Client: My target is very short patch repair endonuclease from Pseudomonadota: MPVPSSAVSRRMARTRGKDNPRERELRSALHRQGLRFRIHYAIPGTKRSIDIAFTKWRLAVFCDGCFWHGCPIHATTPKTNQEWWKDKIATNKARDLDTDSRLTSAGWQVLRIWEHVTVDDAIALIRSQLQQISAREPARAQRANER

The starting minibinder is: QSSSRWRIARLGFNGKGTVIHLLRRDEDGKLIQVKVDSDDEEKALEAVEKYNRSKLTRKEIEEAVEELRKRGIKAEYEELEPV

Backbone model:
Amino acid sequence: MPVPSSAVSRRMARTRGKDNPRERELRSALHRQGLRFRIHYAIPGTKRSIDIAFTKWRLAVFCDGCFWHGCPIHATTPKTNQEWWKDKIATNKARDLDTDSRLTSAGWQVLRIWEHVTVDDAIALIRSQLQQISAREPARAQRANER
Amino acid sequence: QSSSRWRIARLGFNGKGTVIHLLRRDEDGKLIQVKVDSDDEEKALEAVEKYNRSKLTRKEIEEAVEELRKRGIKAEYEELEPV
């Protein structure tokens, strides 16, 4: 596999895995809002995890990198190895669908937020979803956080 | 056209009824989310393409929603006020 350019490599490193700077900023902001959540919460039966899990409310939040997950607005594949990149993005999309299906079958709501969504907008979306869950399931609002 | 593009988030349920949120701020800084069925994502993005340019007014956001509806896309919108 040819080595991507340094700019592409740096972007890939910033959006890969659990050390994504955007994800770290979002987690810090959520903490400052007084919200309780778990990070990298394991999904039973898989080697996958939820980026930000509100376990009390069963809301799973994923921070999808525009580059890795084929963002419809920013889906620009590098010109070298285009077929490899198309296959990689398709594989990621299929994995996301499987993950979403497993979580929703287990009673979770899944919110996927592209990295191009600002932290403030992401917080607004997350709080809106938590509020909707709370209104629909008042008994869940009174439970202690799940482990 | 710098950073005035629609932003996307998805809310999923059991593989059906998945909703995408198209996000824009109006001229007053209010966050507007437009909800469409994920099955309509490609058509919805095409329909609002001409609104991916300069900053939008609330009226222009409403025009985009009407364009979605004219194309047969069920679209709802609401204002979110982040705290």

Where do they meet?

Consultant: The binder's first strand runs alongside the target strand bearing Val110 and Arg112, joined by backbone hydrogen bonds. Its other strands face the target helix carrying Asp121, Ala124 and Leu125, while its first helix meets the target loop at Pro72. All structures and binding effects here are computed, not measured, and may be mistaken.

Client: What does L31Y do? Binder Leu31, on the third strand, rests against target Asp121.

Consultant: The mutant scores far below the parent, our best design so far. No reliable bound arrangement emerges, so crowding by the larger ring is only a guess.

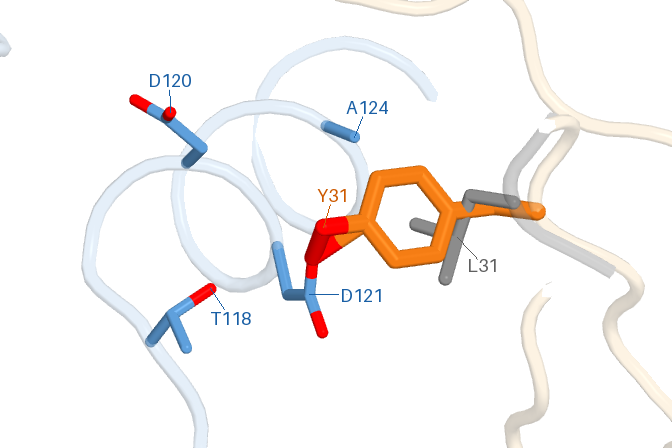
L31Y beside target Asp121 and Ala124, with the old side chain gray, the new one orange and target residues blue. Throughout, dashed lines are the polar contacts of just the one model drawn; a bond that most other predictions lack is treated as absent in the text.

Client: And L11Q, where the first strand touches target Gln129?

Consultant: The modelled interaction gets stronger, and this becomes the parent. Gln11 hydrogen-bonds to target Gln109 and Gln129, suggesting that an amide suits these polar neighbors better than a hydrocarbon. Binder Arg10 also gains a salt bridge to target Asp64, while binder Arg7 loses its hydrogen bond to target His116.

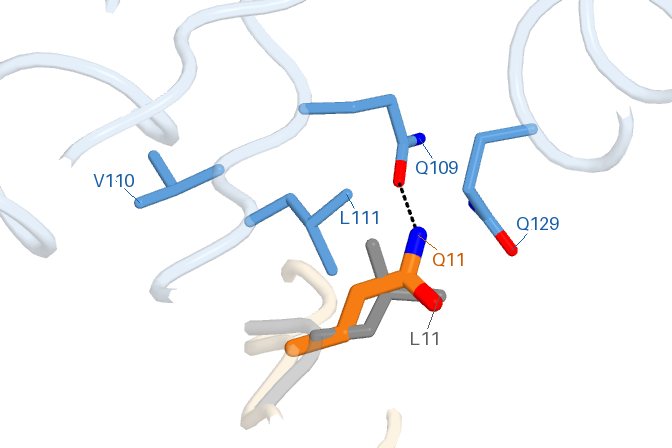
L11Q with target Gln109 and Gln129.

Client: Binder Leu80, on the fourth strand, lies against target Ala124 and Leu125. How does L80Y fare?

Consultant: It underperforms badly in silico and cannot be placed with confidence. Tyrosine may be too bulky for this small nonpolar patch.

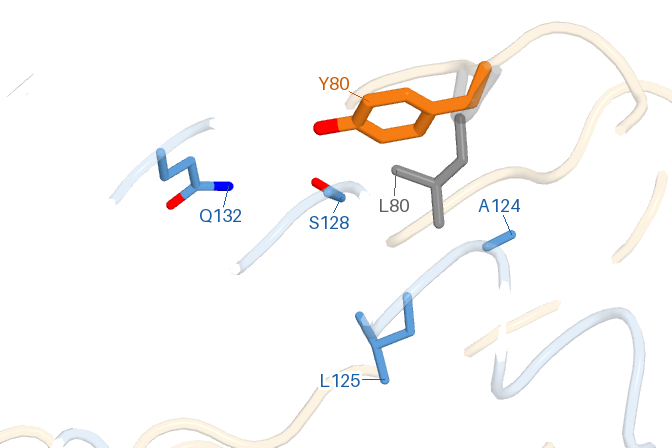
L80Y laid onto the earlier design's pose, near target Ala124 and Leu125.

Client: What about L31A, shortening the side chain that meets target Asp121?

Consultant: It is a far poorer predicted binder, with no dependable placement. Since tyrosine also does poorly, the position seems to need something near leucine's size and shape.

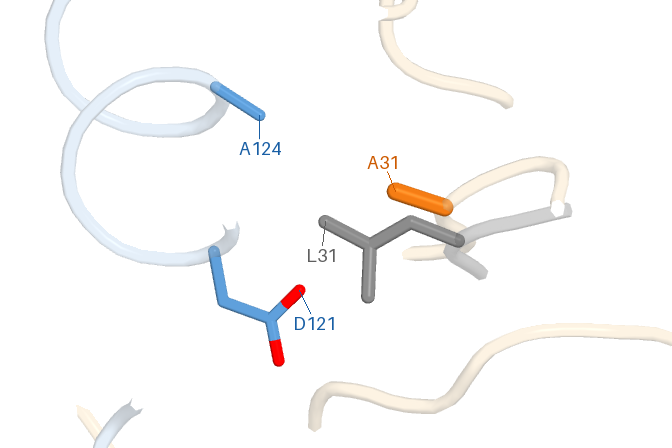
L31A beside target Asp121 and Ala124.

Client: And L80E, replacing the leucine against target Ala124 and Leu125?

Consultant: That is computed to be strongly unfavorable, and the complex is again uncertain. Burying a charge there is probably costly. Neither replacement offers leucine's compact, wholly nonpolar surface.

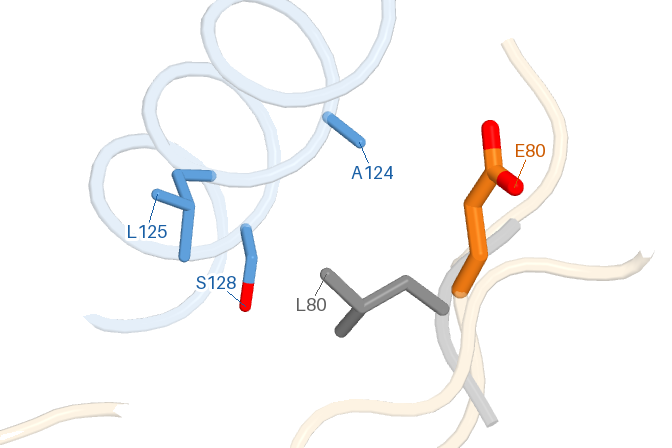
L80E near target Ala124, Leu125 and Ser128.

Client: Binder Gly12, in the first strand, only grazes target Val110 in this parent. What happens with G12T?

Consultant: It outperforms the parent in silico and is kept. Thr12 contacts target Thr104 and makes a backbone hydrogen bond with target Val110, while binder Gln11 settles against target Leu111 and Gln129. Threonine favors strands and may steady this one, although binder Arg10 loses its salt bridge.

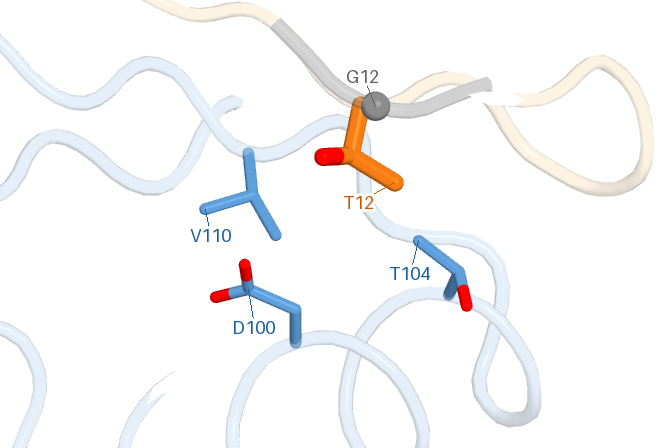
G12T with target Asp100, Thr104 and Val110.

Client: On the same strand, Ala9 touches target Ile113. What does A9L do?

Consultant: The modelled interaction gets much weaker. Leu9 reaches target Val117 and Leu125 as well as Ile113, but binder His21 loses target Leu125. The larger side chain may displace its neighbors, so extra contacts need not mean a better fit.

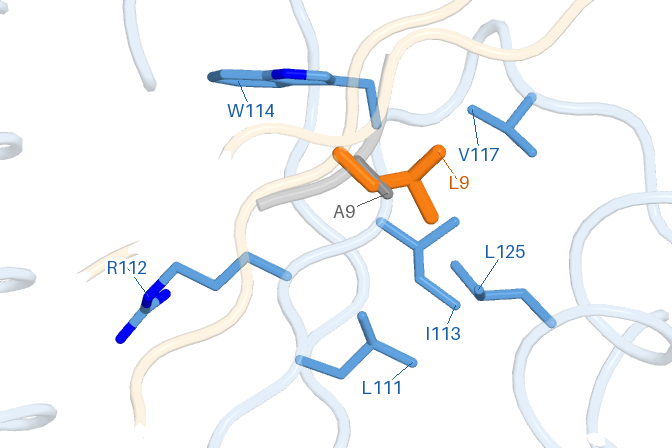
A9L among target Ile113, Val117 and Leu125.

Client: Consider R5H+R10L+L31M. Binder loop residue Arg5 touches target Ile73, Arg10 pairs backbones with target Arg112, and Leu31 meets target Asp121.

Consultant: Together they score far below the parent. His5 has no lasting target contact, and binder Ser4 takes up Ile73. Leu10 and Met31 keep their predecessors' contacts. Removing two positive charges might matter, but no single change can be blamed.

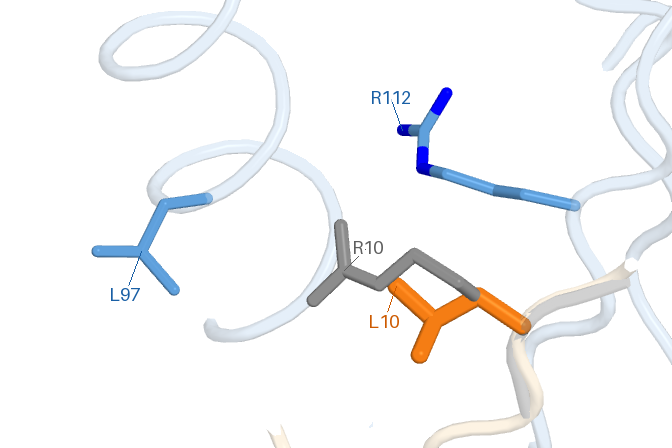
R10L near target Leu97 and Arg112.

Client: What about I8L? This first-strand isoleucine touches target Ile73 and Trp114, and its backbone hydrogen-bonds to target His116.

Consultant: The change is computed to be favorable and carries forward. Leu8 keeps those contacts, adds close contact with target Pro72 and His116, and pairs backbones with Trp114. Moving the side chain's branch outward may let the strands fit together more closely.

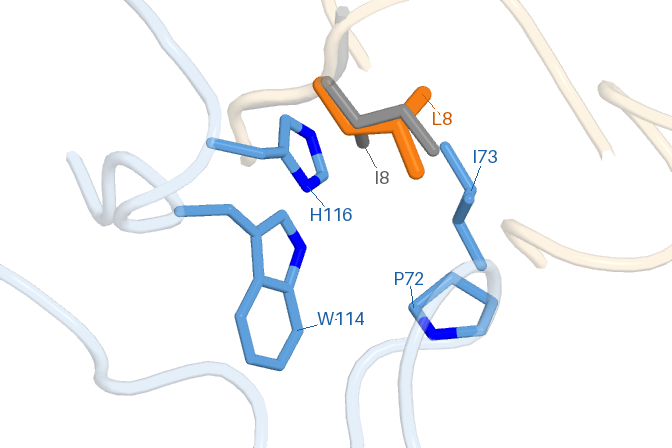
I8L with target Pro72, Ile73, Trp114 and His116.

Client: Binder Gln33, on the third strand, skims target Leu125, Ser128 and Gln129. How does Q33F compare?

Consultant: It is a much poorer predicted binder. Phe33 leans on Leu125, but binder Leu80 loses that contact, and binder Leu8 loses its backbone bond to target Trp114. The ring may intrude on an already occupied surface.

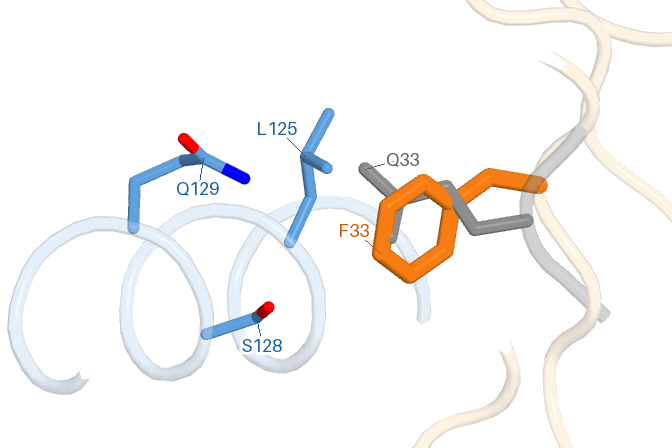
Q33F near target Leu125, Ser128 and Gln129.

Client: And F13W, where a binder loop rests on target Gln109?

Consultant: It scores about level with the parent, so Phe13 stays. Tryptophan touches the same residue, and its larger ring apparently adds little.

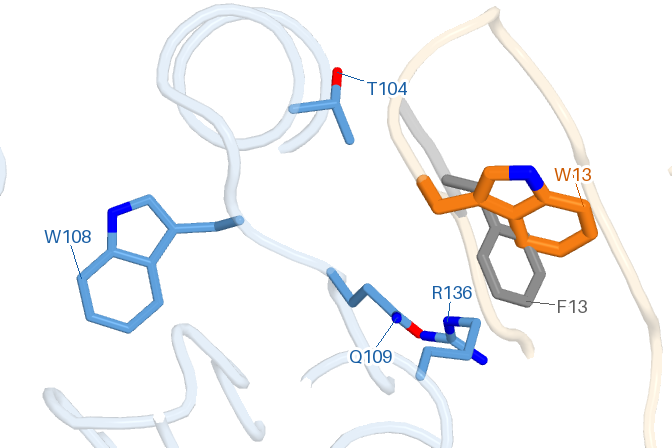
F13W beside target Trp108 and Gln109.

Client: Take F13Q+N14Y+Q33N. Binder Phe13 meets target Gln109, its loop neighbor Asn14 grazes target Thr104 and Trp108, and Gln33 skims the target helix around Leu125.

Consultant: This mutant scores above the parent and replaces it. Gln13 retains Gln109, Tyr14 rests on Thr104, and Asn33 only brushes Leu125. Binder Arg10 regains its salt bridge to target Asp64, though binder Leu8 loses side contacts with target Pro72 and Trp114, and binder Gln11 its hydrogen bond to Gln109. Tyrosine's broader surface may help, but its effect is not isolated.

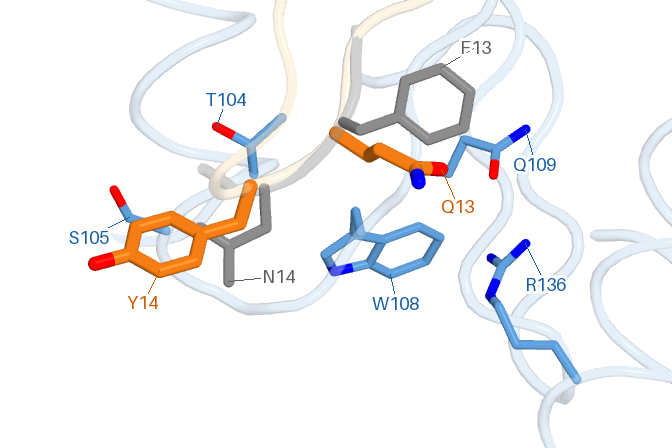
F13Q+N14Y near target Thr104, Trp108 and Gln109.

Client: Binder Arg10 now bridges to target Asp64 and lies against target Arg112 and Trp114. What does R10M do?

Consultant: It underperforms in silico. Met10 keeps only the backbone bond to Arg112, and binder Glu41 loses its hydrogen bond and contact with Trp114. Arginine's interactions seem to outweigh any repulsion from the like-charged Arg112.

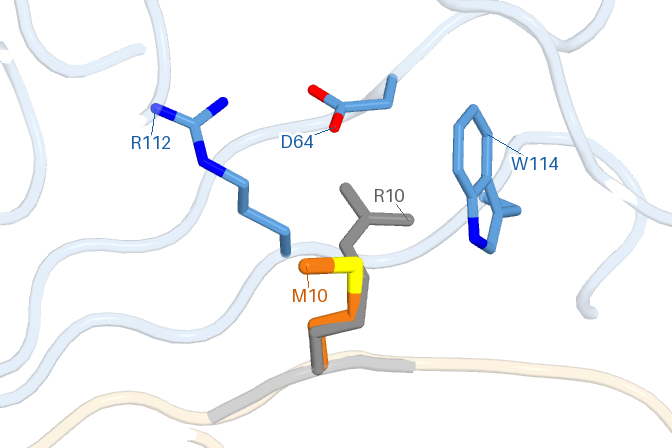
R10M with target Asp64, Arg112 and Trp114.

Client: How about R10Y+L45R+V83L? Besides that arginine, it changes Leu45, on the binder helix against target Pro72 and Ile73, and terminal Val83, against target Asp120, Ile123 and Ala124.

Consultant: The combination is computed to be very unfavorable. Tyr10 keeps the backbone bond and target Trp114 but cannot form the salt bridge. Arg45 hydrogen-bonds to Pro72's backbone but leaves Ile73, and Leu83 loses Ala124. The missing bridge may contribute, as with R10M, though these changes cannot be separated.

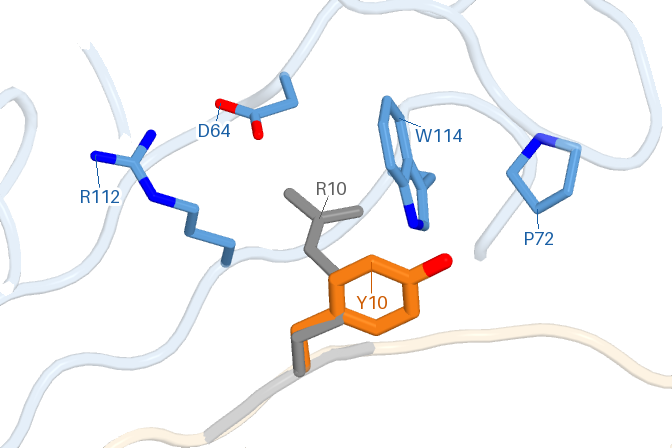
R10Y near target Asp64, Arg112 and Trp114.

Client: Binder Arg7, in the first strand, lies against target His116. And R7L?

Consultant: The modelled interaction gets weaker. Leu7 keeps His116 and adds target Val117, but binder Leu23 loses Val117 and binder Arg10 loses its salt bridge. The new contact may come at the expense of existing ones.

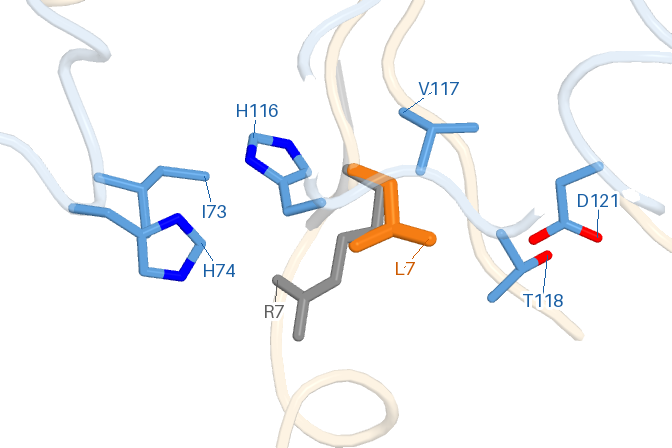
R7L beside target His116 and Val117.

Client: What about S2M+H21N+N33L? Binder Ser2, near the chain's start, grazes target Ile73 and His74. Second-strand His21 rests on target Leu125, which binder Asn33 brushes.

Consultant: It scores below the parent. Met2 finds no stable partner, and Leu33 contacts Leu125 while Asn21 scarcely reaches it. That may be a poor trade, but the individual effects are unresolved.

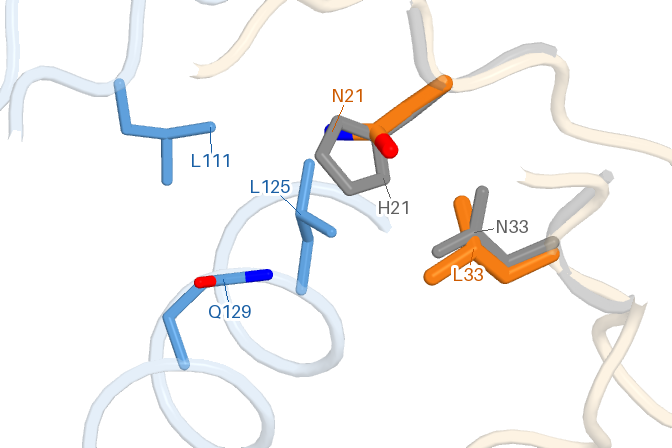
H21N+N33L near target Leu111, Leu125 and Gln129.

Client: Which design comes out best overall?

Consultant: The one carrying I8L+L11Q+G12T+F13Q+N14Y+Q33N, a far better predicted binder than the start, with a confidently modelled interface: QSSSRWRLARQTQYGKGTVIHLLRRDEDGKLINVKVDSDDEEKALEAVEKYNRSKLTRKEIEEAVEELRKRGIKAEYEELEPV

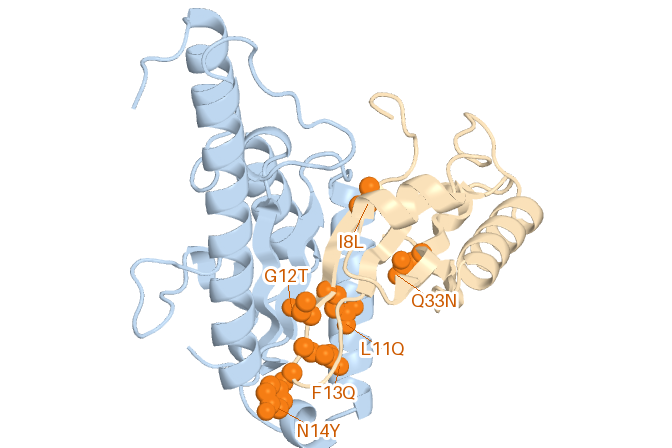
The final complex, with the target pale blue, the binder pale orange and side chains that differ from the start as orange spheres.

Client: So what does this target want from a binder?

Consultant: The predictions favor a strand paired with target Val110, Arg112 and Trp114. Along that binder strand, they prefer arginine at 7, leucine at 8, a small residue at 9, arginine at 10 to reach target Asp64, an amide at 11 for target Gln129, and threonine at 12. Binder position 13 looks tolerant, and Tyr14 is supported only as part of a combination.

Against the target helix, they favor medium-sized, nonpolar leucines at binder positions 31 and 80. They argue against aromatic rings at 31, 33 or 80, alanine at 31, negative charge at 80, and added hydrophobic bulk that gains a contact by taking it from a neighbor.